# Reading a Minibinder Interface Against a Glutaredoxin Family Protein

The target is a glutaredoxin family protein from an Actinomycetales bacterium, and the binder is an 88-residue minibinder.

Target sequence: MVDESATQDAAAGEDVRIVLYTREDCHLCDVAFAIVEQVSLETGDEFIAVDIDYYPELRERFSDDVPVLAVDGRLVARWRFTAEMLRAALGRE

Starting binder sequence: MSVEERMRRIRETIRELRRVFAEIRRMSPEERRRAVRELRRRRDEFRRIMERLFRELRGDMAEYPELHDYRRTFEWKMRRLEAIIAAQ

Computed backbone of the complex, before any changes:
């Protein structure tokens, strides 16, 4: 089980449902950004990109796994995922 | 203005930028071409606002690591906006 709550404090008065764990110089992360943005625009669900290198615990857990997609505090996928996978995780089928 | 208020303003600015992308998505190609000057103006305003807010929070970045996350998210969205404007 992953402790996503440590990084979920993004918006006062709003839930940020989508968290994308990333790092710099990460080609797969750039691809993931595009997918997440596309779905976010379609559904209205906000996202935040977390740079794991500023969080020692996340760096230890996710260094070989970025990008990691989480929805509502639950890990959904790593490395590669589709817009369909993200929509399903959000309950927007 | 407190750190919390500045962070709230950062989050609001990111939401406003998302709304701009939603507007662009609904535009025809001709509408996008007509909107280029306005999109540049909004881009410059977003950049000015966020540069000021992060400059004011520079001494707080170590205590509030989420500020790096907001900056990364904003920078990615701005690169996308730049690319859209340049394509027109």
């Amino acid at each position: 089980m992953v402790d996503e709550s440590a990084t979920q404090d993004a918006a006062a008065g709003e839930d940020v449902r989508i968290v994308l764990y990333t790092r710099e110089d990460c080609h797969l992360c750039d691809v993931a950004f595009a997918i997440v943005e596309q779905v976010s625009l379609e559904t209205g669900d906000e996202f935040i990109a977390v740079d794991i290198d500023y969080y020692p615990e996340l760096r230890e857990r996710f260094s070989d796994d970025v990008p990691v997609l989480a929805v509502d505090g639950r890990l959904v996928a790593r490395w590669r995922f589709t817009a369909e996978m993200l929509r399903a995780a959000l309950g927007r089928e | 203005m407190s750190v919390e208020e500045r962070m709230r303003r950062i989050r609001e600015t990111i939401r406003e930028l998302r709304r701009v992308f939603a507007e662009i998505r609904r535009m025809s190609p001709e509408e996008r071409r007509r909107a280029v000057r306005e999109l540049r103006r909004r881009r410059d305003e977003f950049r000015r606002i966020m540069e000021r807010l992060f400059r004011e929070l520079r001494g707080d970045m170590a205590e509030y690591p989420e500020l790096h996350d907001y900056r990364r998210t904003f920078e990615w969205k701005m690169r996308r906006l730049e690319a859209i404007i340049a394509a027109q």

All structures and outcomes here are computed, not measured: each effect comes from comparing the interface scores a structure prediction model gives to two designs.

## 1. Asp69Ser

The first trial changes one residue in the binder's third helix, Asp69Ser. The mutation is predicted to be favorable for binding relative to the parent, the best design so far, which here is the starting design. Asp69 packs on the target's Ile48, Val50 and Tyr55, and its side chain hydrogen-bonds to Tyr55 and to the backbone of Asp51. Ser69 keeps only the packing on Ile48 and the hydrogen bond to the Asp51 backbone, while the binder's Arg72 gains packing on the target's Ala49. Fewer contacts but a better prediction suggests that the negative charge is unwelcome so close to the target's Asp51. Ser69 is carried forward.

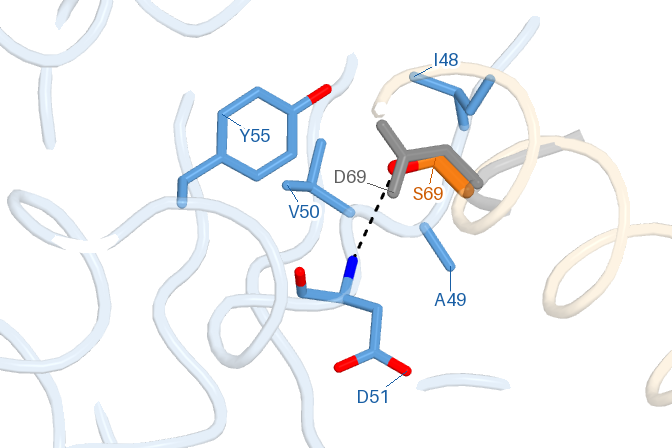
Trial 1, Asp69Ser: the old side chain is gray, the new one orange, and the target's residues, including Ile48, Asp51 and Tyr55, are blue. The close-ups each come from a single predicted structure, whose polar contacts are dashed; the description keeps to bonds found in a majority of the models.

## 2. Glu66Leu + Arg79Lys

Two more positions in the third helix change together, Glu66Leu + Arg79Lys. Introducing the pair is predicted to raise binding to the target above the parent's level. The listed contacts hardly explain it. Residue 66 hydrogen-bonds through its own backbone to the target's Tyr55 before and after, and residue 79 keeps its salt bridge with the target's Asp30, since lysine carries the same positive charge as arginine. The binder's Arg72 even loses a salt bridge with the target's Glu24. One possible reason is that Glu66 places a negative charge near an acidic stretch of the target, and leucine removes it. The mutations are not separated, so neither can be credited alone. Both are carried forward.

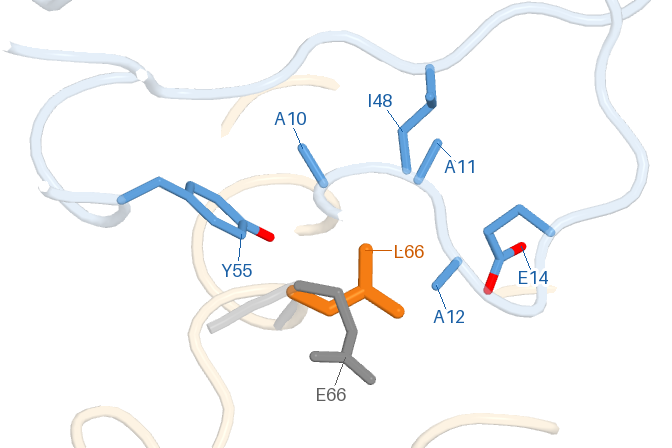
Trial 2, Glu66Leu: the side chain at binder position 66 with the target's Ala11, Ala12, Glu14 and Tyr55.

## 3. Ser69Arg

Position 69 is tested again, now as Ser69Arg. The interface score against the target is likely worse than the parent's. Ser69 in the parent packs on the target's Ile48. Arg69 reaches further: it packs on Ile48 and Val50 and hydrogen-bonds to Tyr55 and to the backbone of Asp9. Elsewhere, the binder's Arg18 loses its salt bridge with the target's Glu46, and Leu66 loses its backbone hydrogen bond to Tyr55. The likely reading is that a long side chain does not fit here without disturbing its neighbors, whatever contacts it makes itself. Ser69 stays.

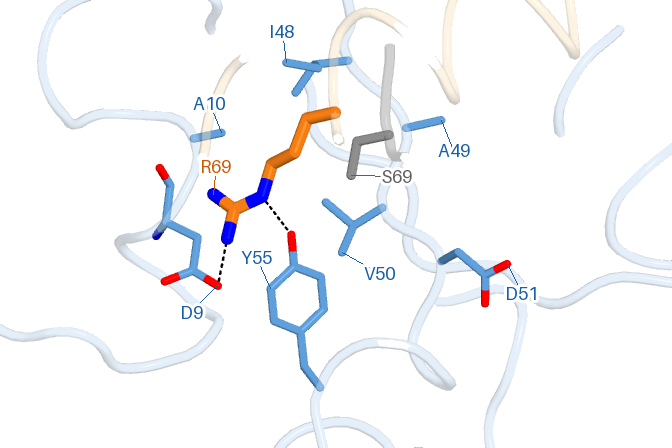
Trial 3, Ser69Arg: the side chain at binder position 69 with the target's Asp9, Ile48, Val50 and Tyr55.

## 4. Arg25Tyr + Trp76Met

This trial pairs a residue in the first helix with one in the third, Arg25Tyr + Trp76Met. The pair is predicted to be strongly favorable for binding, far better than the parent. Arg25 hydrogen-bonds to the backbone of the target's Leu41 and packs on Glu42; Tyr25 makes only slight contact with Glu42. Trp76 packs on the target's Phe33, Ala34 and Glu37, whereas Met76 packs on Thr22, Cys29 and Phe33. A slimmer, flexible, nonpolar side chain plausibly fits better beside Cys29 and Phe33 than a bulky indole. This trial alone cannot divide the gain between the two mutations. Both are carried forward.

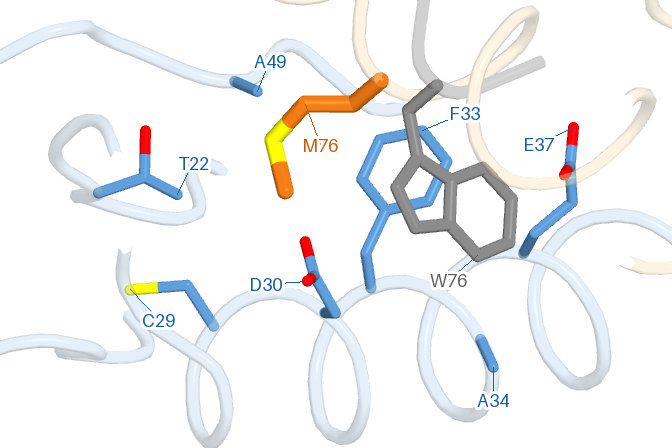
Trial 4, Trp76Met: the side chain at binder position 76 with the target's Thr22, Cys29, Phe33 and Glu37.

## 5. Arg18Glu + Met76Asn

Here the first helix takes Arg18Glu and the third takes Met76Asn. Introducing the two is predicted to lower binding to the target severely. In the parent, Arg18 hydrogen-bonds to the side chain and backbone of the target's Ser40 and packs on Leu41, while Met76 packs on Thr22, Cys29 and Phe33. With both replaced, the model no longer places the binder reliably, so no new contacts can be read. Glutamate brings a negative charge towards an acidic part of the target, and asparagine puts a polar group where a nonpolar one sat; either or both could be to blame. The parent is kept.

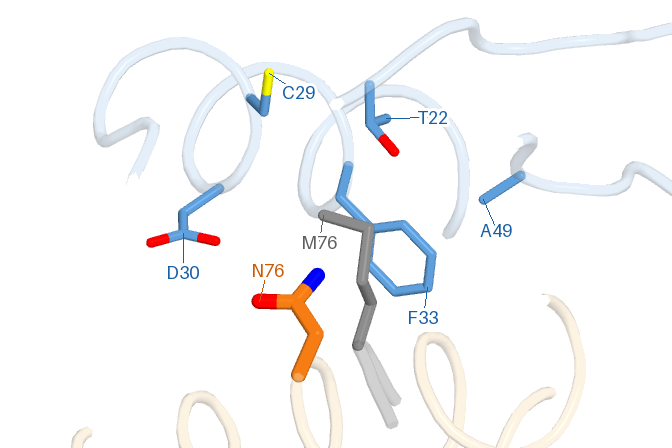
Trial 5, Met76Asn: the variant laid onto the parent's pose, with the target's Thr22, Cys29 and Phe33.

## 6. Tyr70Phe

Tyr70, in the third helix, loses only its hydroxyl in Tyr70Phe. The interface score is likely far worse than the parent's. Tyr70 hydrogen-bonds to the target's Glu14 and packs on Glu14 and Ile48; Phe70 has only a faint contact with Ile48. Phenylalanine cannot make that hydrogen bond, which is the simplest explanation. The disturbance also spreads: the binder's Arg15 loses a salt bridge with the target's Glu46, and Arg18 loses its hydrogen bond to the Ser40 backbone and its packing on Leu41. Tyr70 stays.

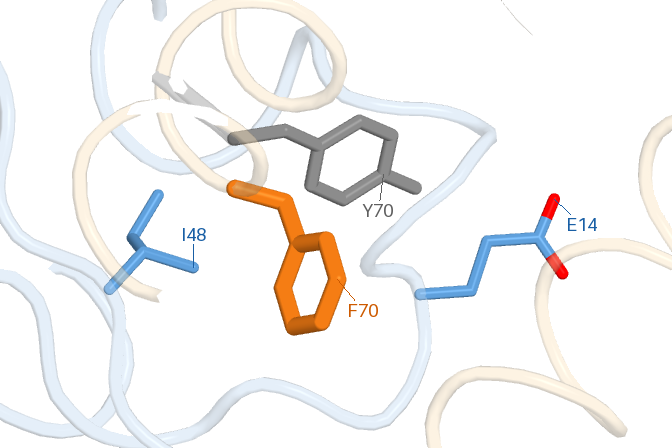
Trial 6, Tyr70Phe: the side chain at binder position 70 with the target's Glu14 and Ile48.

## 7. His68Phe + Met76Trp

Two third-helix residues change, His68Phe + Met76Trp, the second restoring the starting residue. The pair is predicted to be strongly unfavorable for binding compared with the parent. His68 packs on the target's Tyr54, and Met76 on Thr22, Cys29 and Phe33. In the variant, neither new side chain can be placed with confidence. The poor result is consistent with tryptophan being too bulky at position 76, but His68Phe may share the blame. The parent is unchanged.

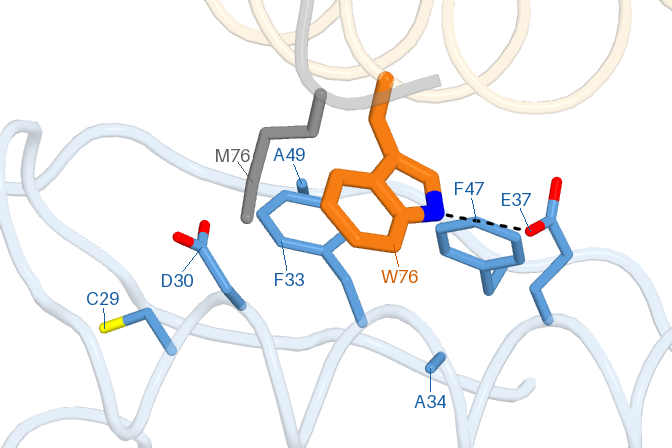
Trial 7, Met76Trp: the side chain at binder position 76 with the target's Cys29, Phe33, Ala34 and Glu37.

## 8. Arg18Glu + Tyr25Asn

Both mutations lie in the first helix, Arg18Glu + Tyr25Asn. Introducing them is predicted to lower binding to the target by a large margin. Arg18 gives up its hydrogen bonds to the target's Ser40 and its packing on Leu41, and Glu18 finds no lasting contact in their place. Tyr25 starts with only a light touch on Glu42, and Asn25 has none. The binder's Arg15 also loses its salt bridge with Glu46. A negative charge at position 18 probably sits badly near the target's Asp45 and Glu46, although the pairing leaves some doubt. The parent is kept.

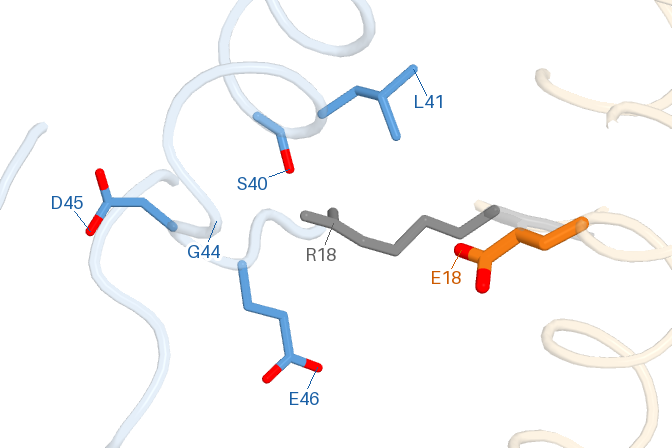
Trial 8, Arg18Glu: the side chain at binder position 18 with the target's Ser40, Leu41, Asp45 and Glu46.

## 9. Arg18Ile + Pro65Ala

Position 18 now becomes nonpolar, alongside a change near the start of the third helix: Arg18Ile + Pro65Ala. The interface score is likely worse than the parent's. Ile18 holds no steady contact with the target, so the hydrogen bonds to Ser40 and the packing on Leu41 are gone. Pro65 packs on the target's Asp9 and Tyr55 and hydrogen-bonds to Tyr55 through its backbone; Ala65 packs on Ala11 and Tyr55 without that bond. Isoleucine cannot replace arginine's hydrogen bonds, a likely part of the loss, but the share due to Pro65Ala is unknown. Neither mutation is kept.

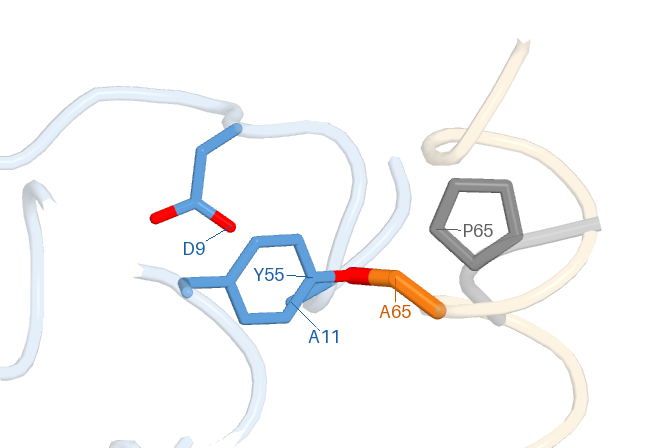
Trial 9, Pro65Ala: the side chain at binder position 65 with the target's Asp9, Ala11 and Tyr55.

## 10. Phe21Tyr + Thr73Val

The first helix takes Phe21Tyr and the third takes Thr73Val. Together they are predicted to be strongly unfavorable for binding relative to the parent. Residue 21 packs on the target's Glu37 before and after. Thr73 hydrogen-bonds to the backbone of the target's Ala49, while Val73 only packs on Ile48 and Ala49. Valine has a similar size but no hydroxyl, so the lost hydrogen bond is the likelier cause, pending a test of Phe21Tyr by itself. The parent is kept.

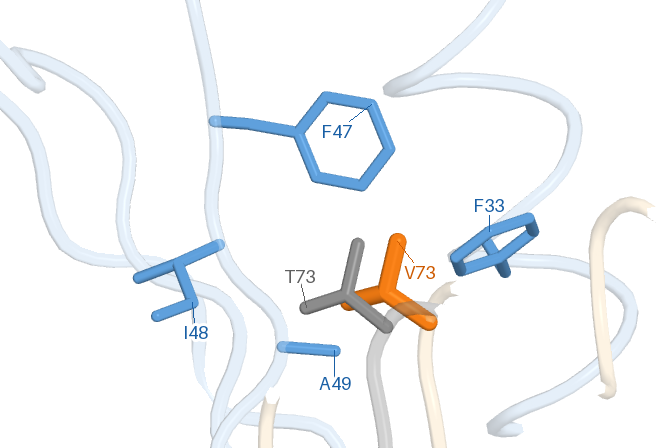
Trial 10, Thr73Val: the side chain at binder position 73 with the target's Phe47, Ile48 and Ala49.

## 11. Ser69Pro

Position 69 returns as Ser69Pro. The mutation is predicted to lower binding to the target below the parent's level. Ser69 hydrogen-bonds to the backbone of the target's Ala10 and packs on Ile48; Pro69 packs on Val50 instead. Some neighbors gain, with the binder's His68 now hydrogen-bonding to Tyr54, but Pro65 loses its packing on Tyr55 and Arg72 its packing on Glu24. Proline has no hydroxyl to replace serine's hydrogen bond, which probably contributes. Ser69 stays.

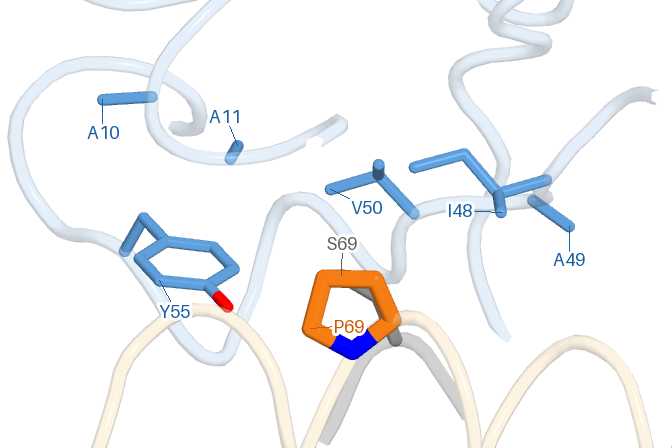
Trial 11, Ser69Pro: the side chain at binder position 69 with the target's Ala10, Ile48 and Val50.

## 12. Phe21Val

In the first helix, Phe21Val trims an aromatic ring to a small branched side chain. The interface score is likely about equal to the parent's. Phe21 packs on the target's Glu37, whereas Val21 only grazes Glu37 and Leu41. Two binder neighbors also give up some packing, Arg72 on Glu24 and Met76 on Thr22. That so little changes in the prediction suggests the ring contributes little here. The parent is kept.

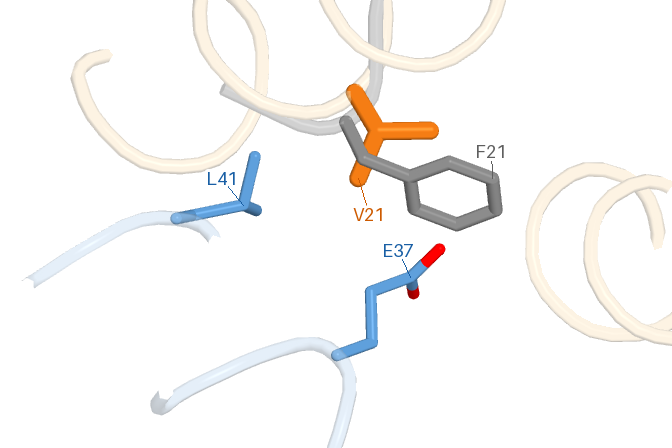
Trial 12, Phe21Val: the side chain at binder position 21 with the target's Glu37 and Leu41.

## 13. Phe21Tyr

Phe21Tyr is now tried alone. It is predicted to be roughly neutral for binding relative to the parent. Tyr21 packs on the target's Leu41 as well as Glu37. The binder's Arg15 gains a salt bridge with Glu14, while Arg80 loses one with Glu37 and Arg18 its packing on Leu41, so gains and losses may offset each other. The result also sheds light on trial 10: since Phe21Tyr does little alone, the heavy predicted loss there points to Thr73Val. Phe21 stays.

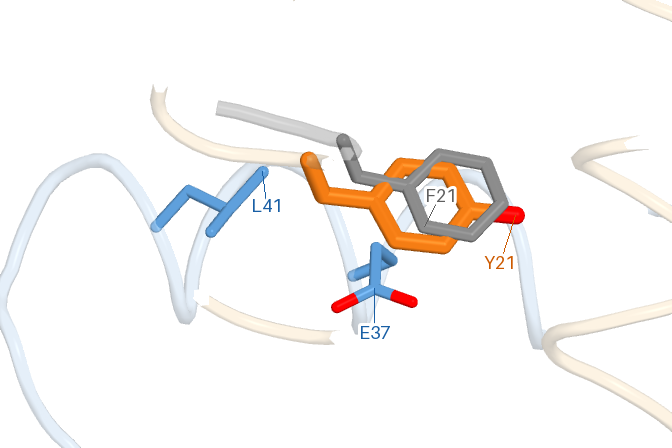
Trial 13, Phe21Tyr: the side chain at binder position 21 with the target's Glu37 and Leu41.

## 14. Ala22Phe + Leu66Ala

This trial enlarges one side chain in the first helix and shrinks one in the third, Ala22Phe + Leu66Ala. Introducing the pair is predicted to leave binding about where it is in the parent. Residue 22 makes only marginal contact with the target's Leu41 at either size. Leu66 packs on Ala11 and Glu14; Ala66 packs on Ala12 and forms a backbone-to-backbone hydrogen bond with Asp9. The binder's Phe21 gains packing on Leu41, and Pro65 loses its packing on Tyr55. Neither mutation seems critical, though opposing effects could cancel. The parent is kept.

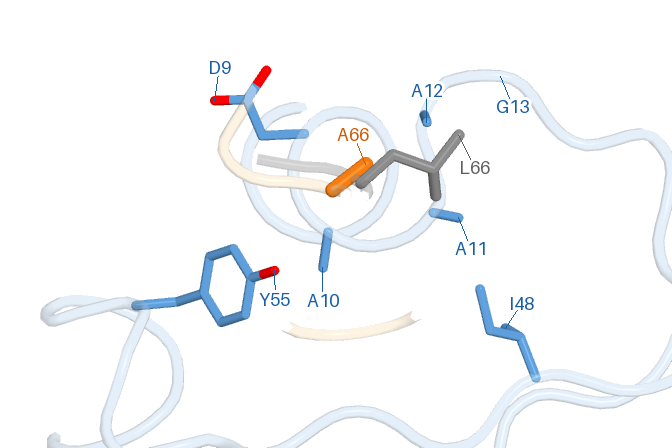
Trial 14, Leu66Ala: the side chain at binder position 66 with the target's Asp9, Ala11, Ala12 and Glu14's neighbor Gly13.

## 15. Tyr70His

Position 70 is revisited with Tyr70His. The interface score is likely about equal to the parent's. His70 keeps the hydrogen bond to the target's Glu14 and the packing on it, but loses the packing on Ile48, and the binder's Arg72 no longer packs on Glu24. Set beside Tyr70Phe, this suggests that a polar ring able to hydrogen-bond matters more here than the exact shape of the side chain. Tyr70 stays.

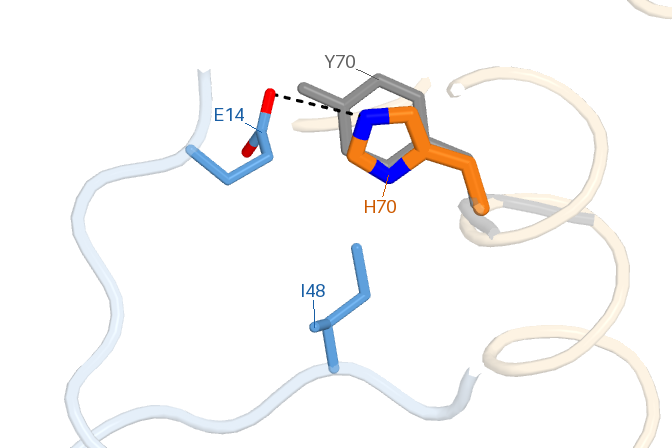
Trial 15, Tyr70His: the side chain at binder position 70 with the target's Glu14 and Ile48.

## 16. Tyr25Arg

Tyr25Arg restores the starting residue in the first helix while leaving Met76 in place. It is predicted to be close to neutral for binding relative to the parent. Arg25 packs on the target's Leu41 and forms a salt bridge with Glu42, where Tyr25 has only a slight contact, yet these additions bring no predicted gain. The trial also isolates Trp76Met: with Arg25 back, the design still scores about as well, so most of the predicted gain in trial 4 appears to come from Met76. Tyr25 stays.

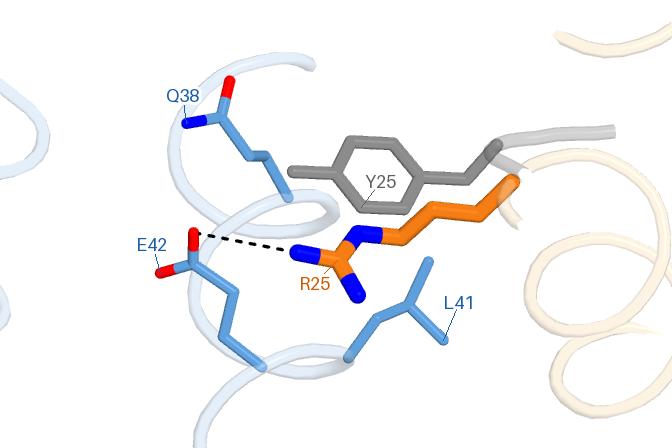
Trial 16, Tyr25Arg: the side chain at binder position 25 with the target's Gln38, Leu41 and Glu42.

## 17. Lys77Ala

In the third helix, Lys77Ala removes a long charged side chain. Introducing it is predicted to raise binding to the target above the parent's level. Lys77 packs on the target's Phe33 and Phe47 and forms a salt bridge with Glu37. Ala77 keeps only the packing on Phe33, while the binder's Tyr25 gains packing on Glu37. Despite the lost salt bridge, a small nonpolar side chain may simply suit the surface beside Phe33 better than a charged one. Ala77 is carried forward.

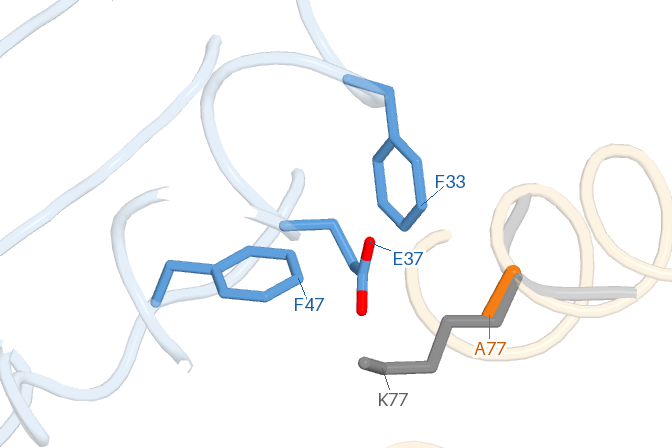
Trial 17, Lys77Ala: the side chain at binder position 77 with the target's Phe33, Glu37 and Phe47.

## 18. Met61Ser + Leu66Ile

Met61Ser, in the second helix, joins Leu66Ile in the third. The interface score is likely far worse than the parent's. Met61 barely reaches the target's Tyr54, and Ser61 does not reach the target steadily. Residue 66 packs on Ala12 in both designs, and Ile66 adds a backbone-to-backbone hydrogen bond with Ala10. The losses lie in the first helix, where the binder's Arg15 gives up its salt bridge with Glu46 and Tyr25 its hydrogen bond and packing on Glu37. The contacts at the mutated positions do not explain so large a drop, and neither mutation can be singled out. The parent is kept.

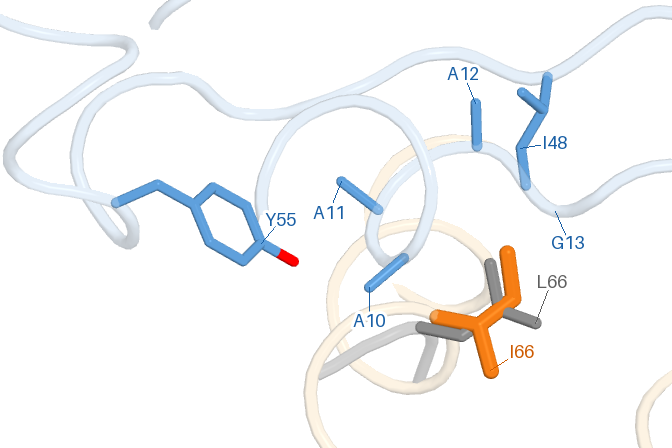
Trial 18, Leu66Ile: the side chain at binder position 66 with the target's Ala10, Ala12 and Tyr55.

## 19. Phe21Tyr + Ser69Gly

Phe21Tyr returns, now with Ser69Gly. The pair is predicted to be strongly unfavorable for binding compared with the parent. Residue 21 packs on the target's Glu37 either way. Ser69 packs on Ile48 and hydrogen-bonds to Tyr55, while Gly69, with no side chain, only brushes Ile48 and Ala49. The binder's Tyr25 also loses its contacts with Glu37. Phe21Tyr was about neutral alone in an earlier parent, so suspicion falls on Ser69Gly, though not conclusively. The parent is kept.

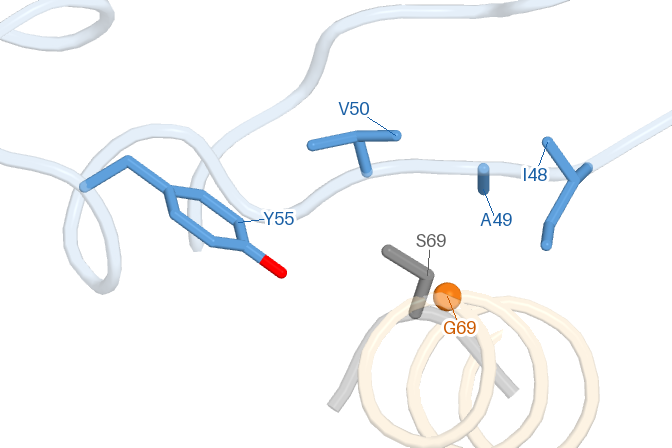
Trial 19, Ser69Gly: binder position 69 with the target's Ile48, Ala49 and Tyr55.

## The best design

The best design is the one from trial 17. It carries Arg25Tyr, Glu66Leu, Asp69Ser, Trp76Met, Lys77Ala and Arg79Lys, and it is predicted to bind far better than the start, with a confidently modelled interface.

Final binder sequence: MSVEERMRRIRETIRELRRVFAEIYRMSPEERRRAVRELRRRRDEFRRIMERLFRELRGDMAEYPLLHSYRRTFEMAMKRLEAIIAAQ

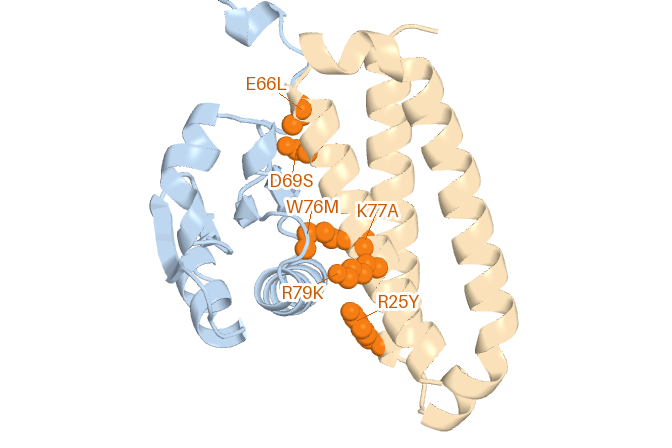
The whole final complex, with the target in pale blue, the binder in pale orange, and the side chains that differ from the start as orange spheres.

## What this target wants from a binder

The predictions favor a third helix that carries most of the interface. Position 69 wants a small, uncharged side chain with a hydroxyl: serine is preferred to aspartate, arginine and proline, and probably to glycine. Position 73 appears to need threonine's hydrogen bond to the Ala49 backbone. Position 70 favors a polar ring, tyrosine or histidine, over phenylalanine, although the hydrogen bond to Glu14 is not among the final design's contacts. Position 76 favors methionine beside Cys29 and Phe33; asparagine and tryptophan did poorly there, each in a pair. Alanine is preferred to lysine at position 77.

In the first helix, arginine at position 18 looks valuable for its hydrogen bonds to Ser40. Glutamate and isoleucine both coincided with losses, but never alone. Positions 21 and 25 tolerate the single changes tried, so they offer room to vary.

The main things to avoid are negative charge facing this acidic target, bulk at positions 69 and 76, and the loss of a hydroxyl that makes a hydrogen bond. Extra contacts are a poor guide by themselves: Ser69Arg adds several and is predicted to be worse, while Lys77Ala gives up a salt bridge and is predicted to be better.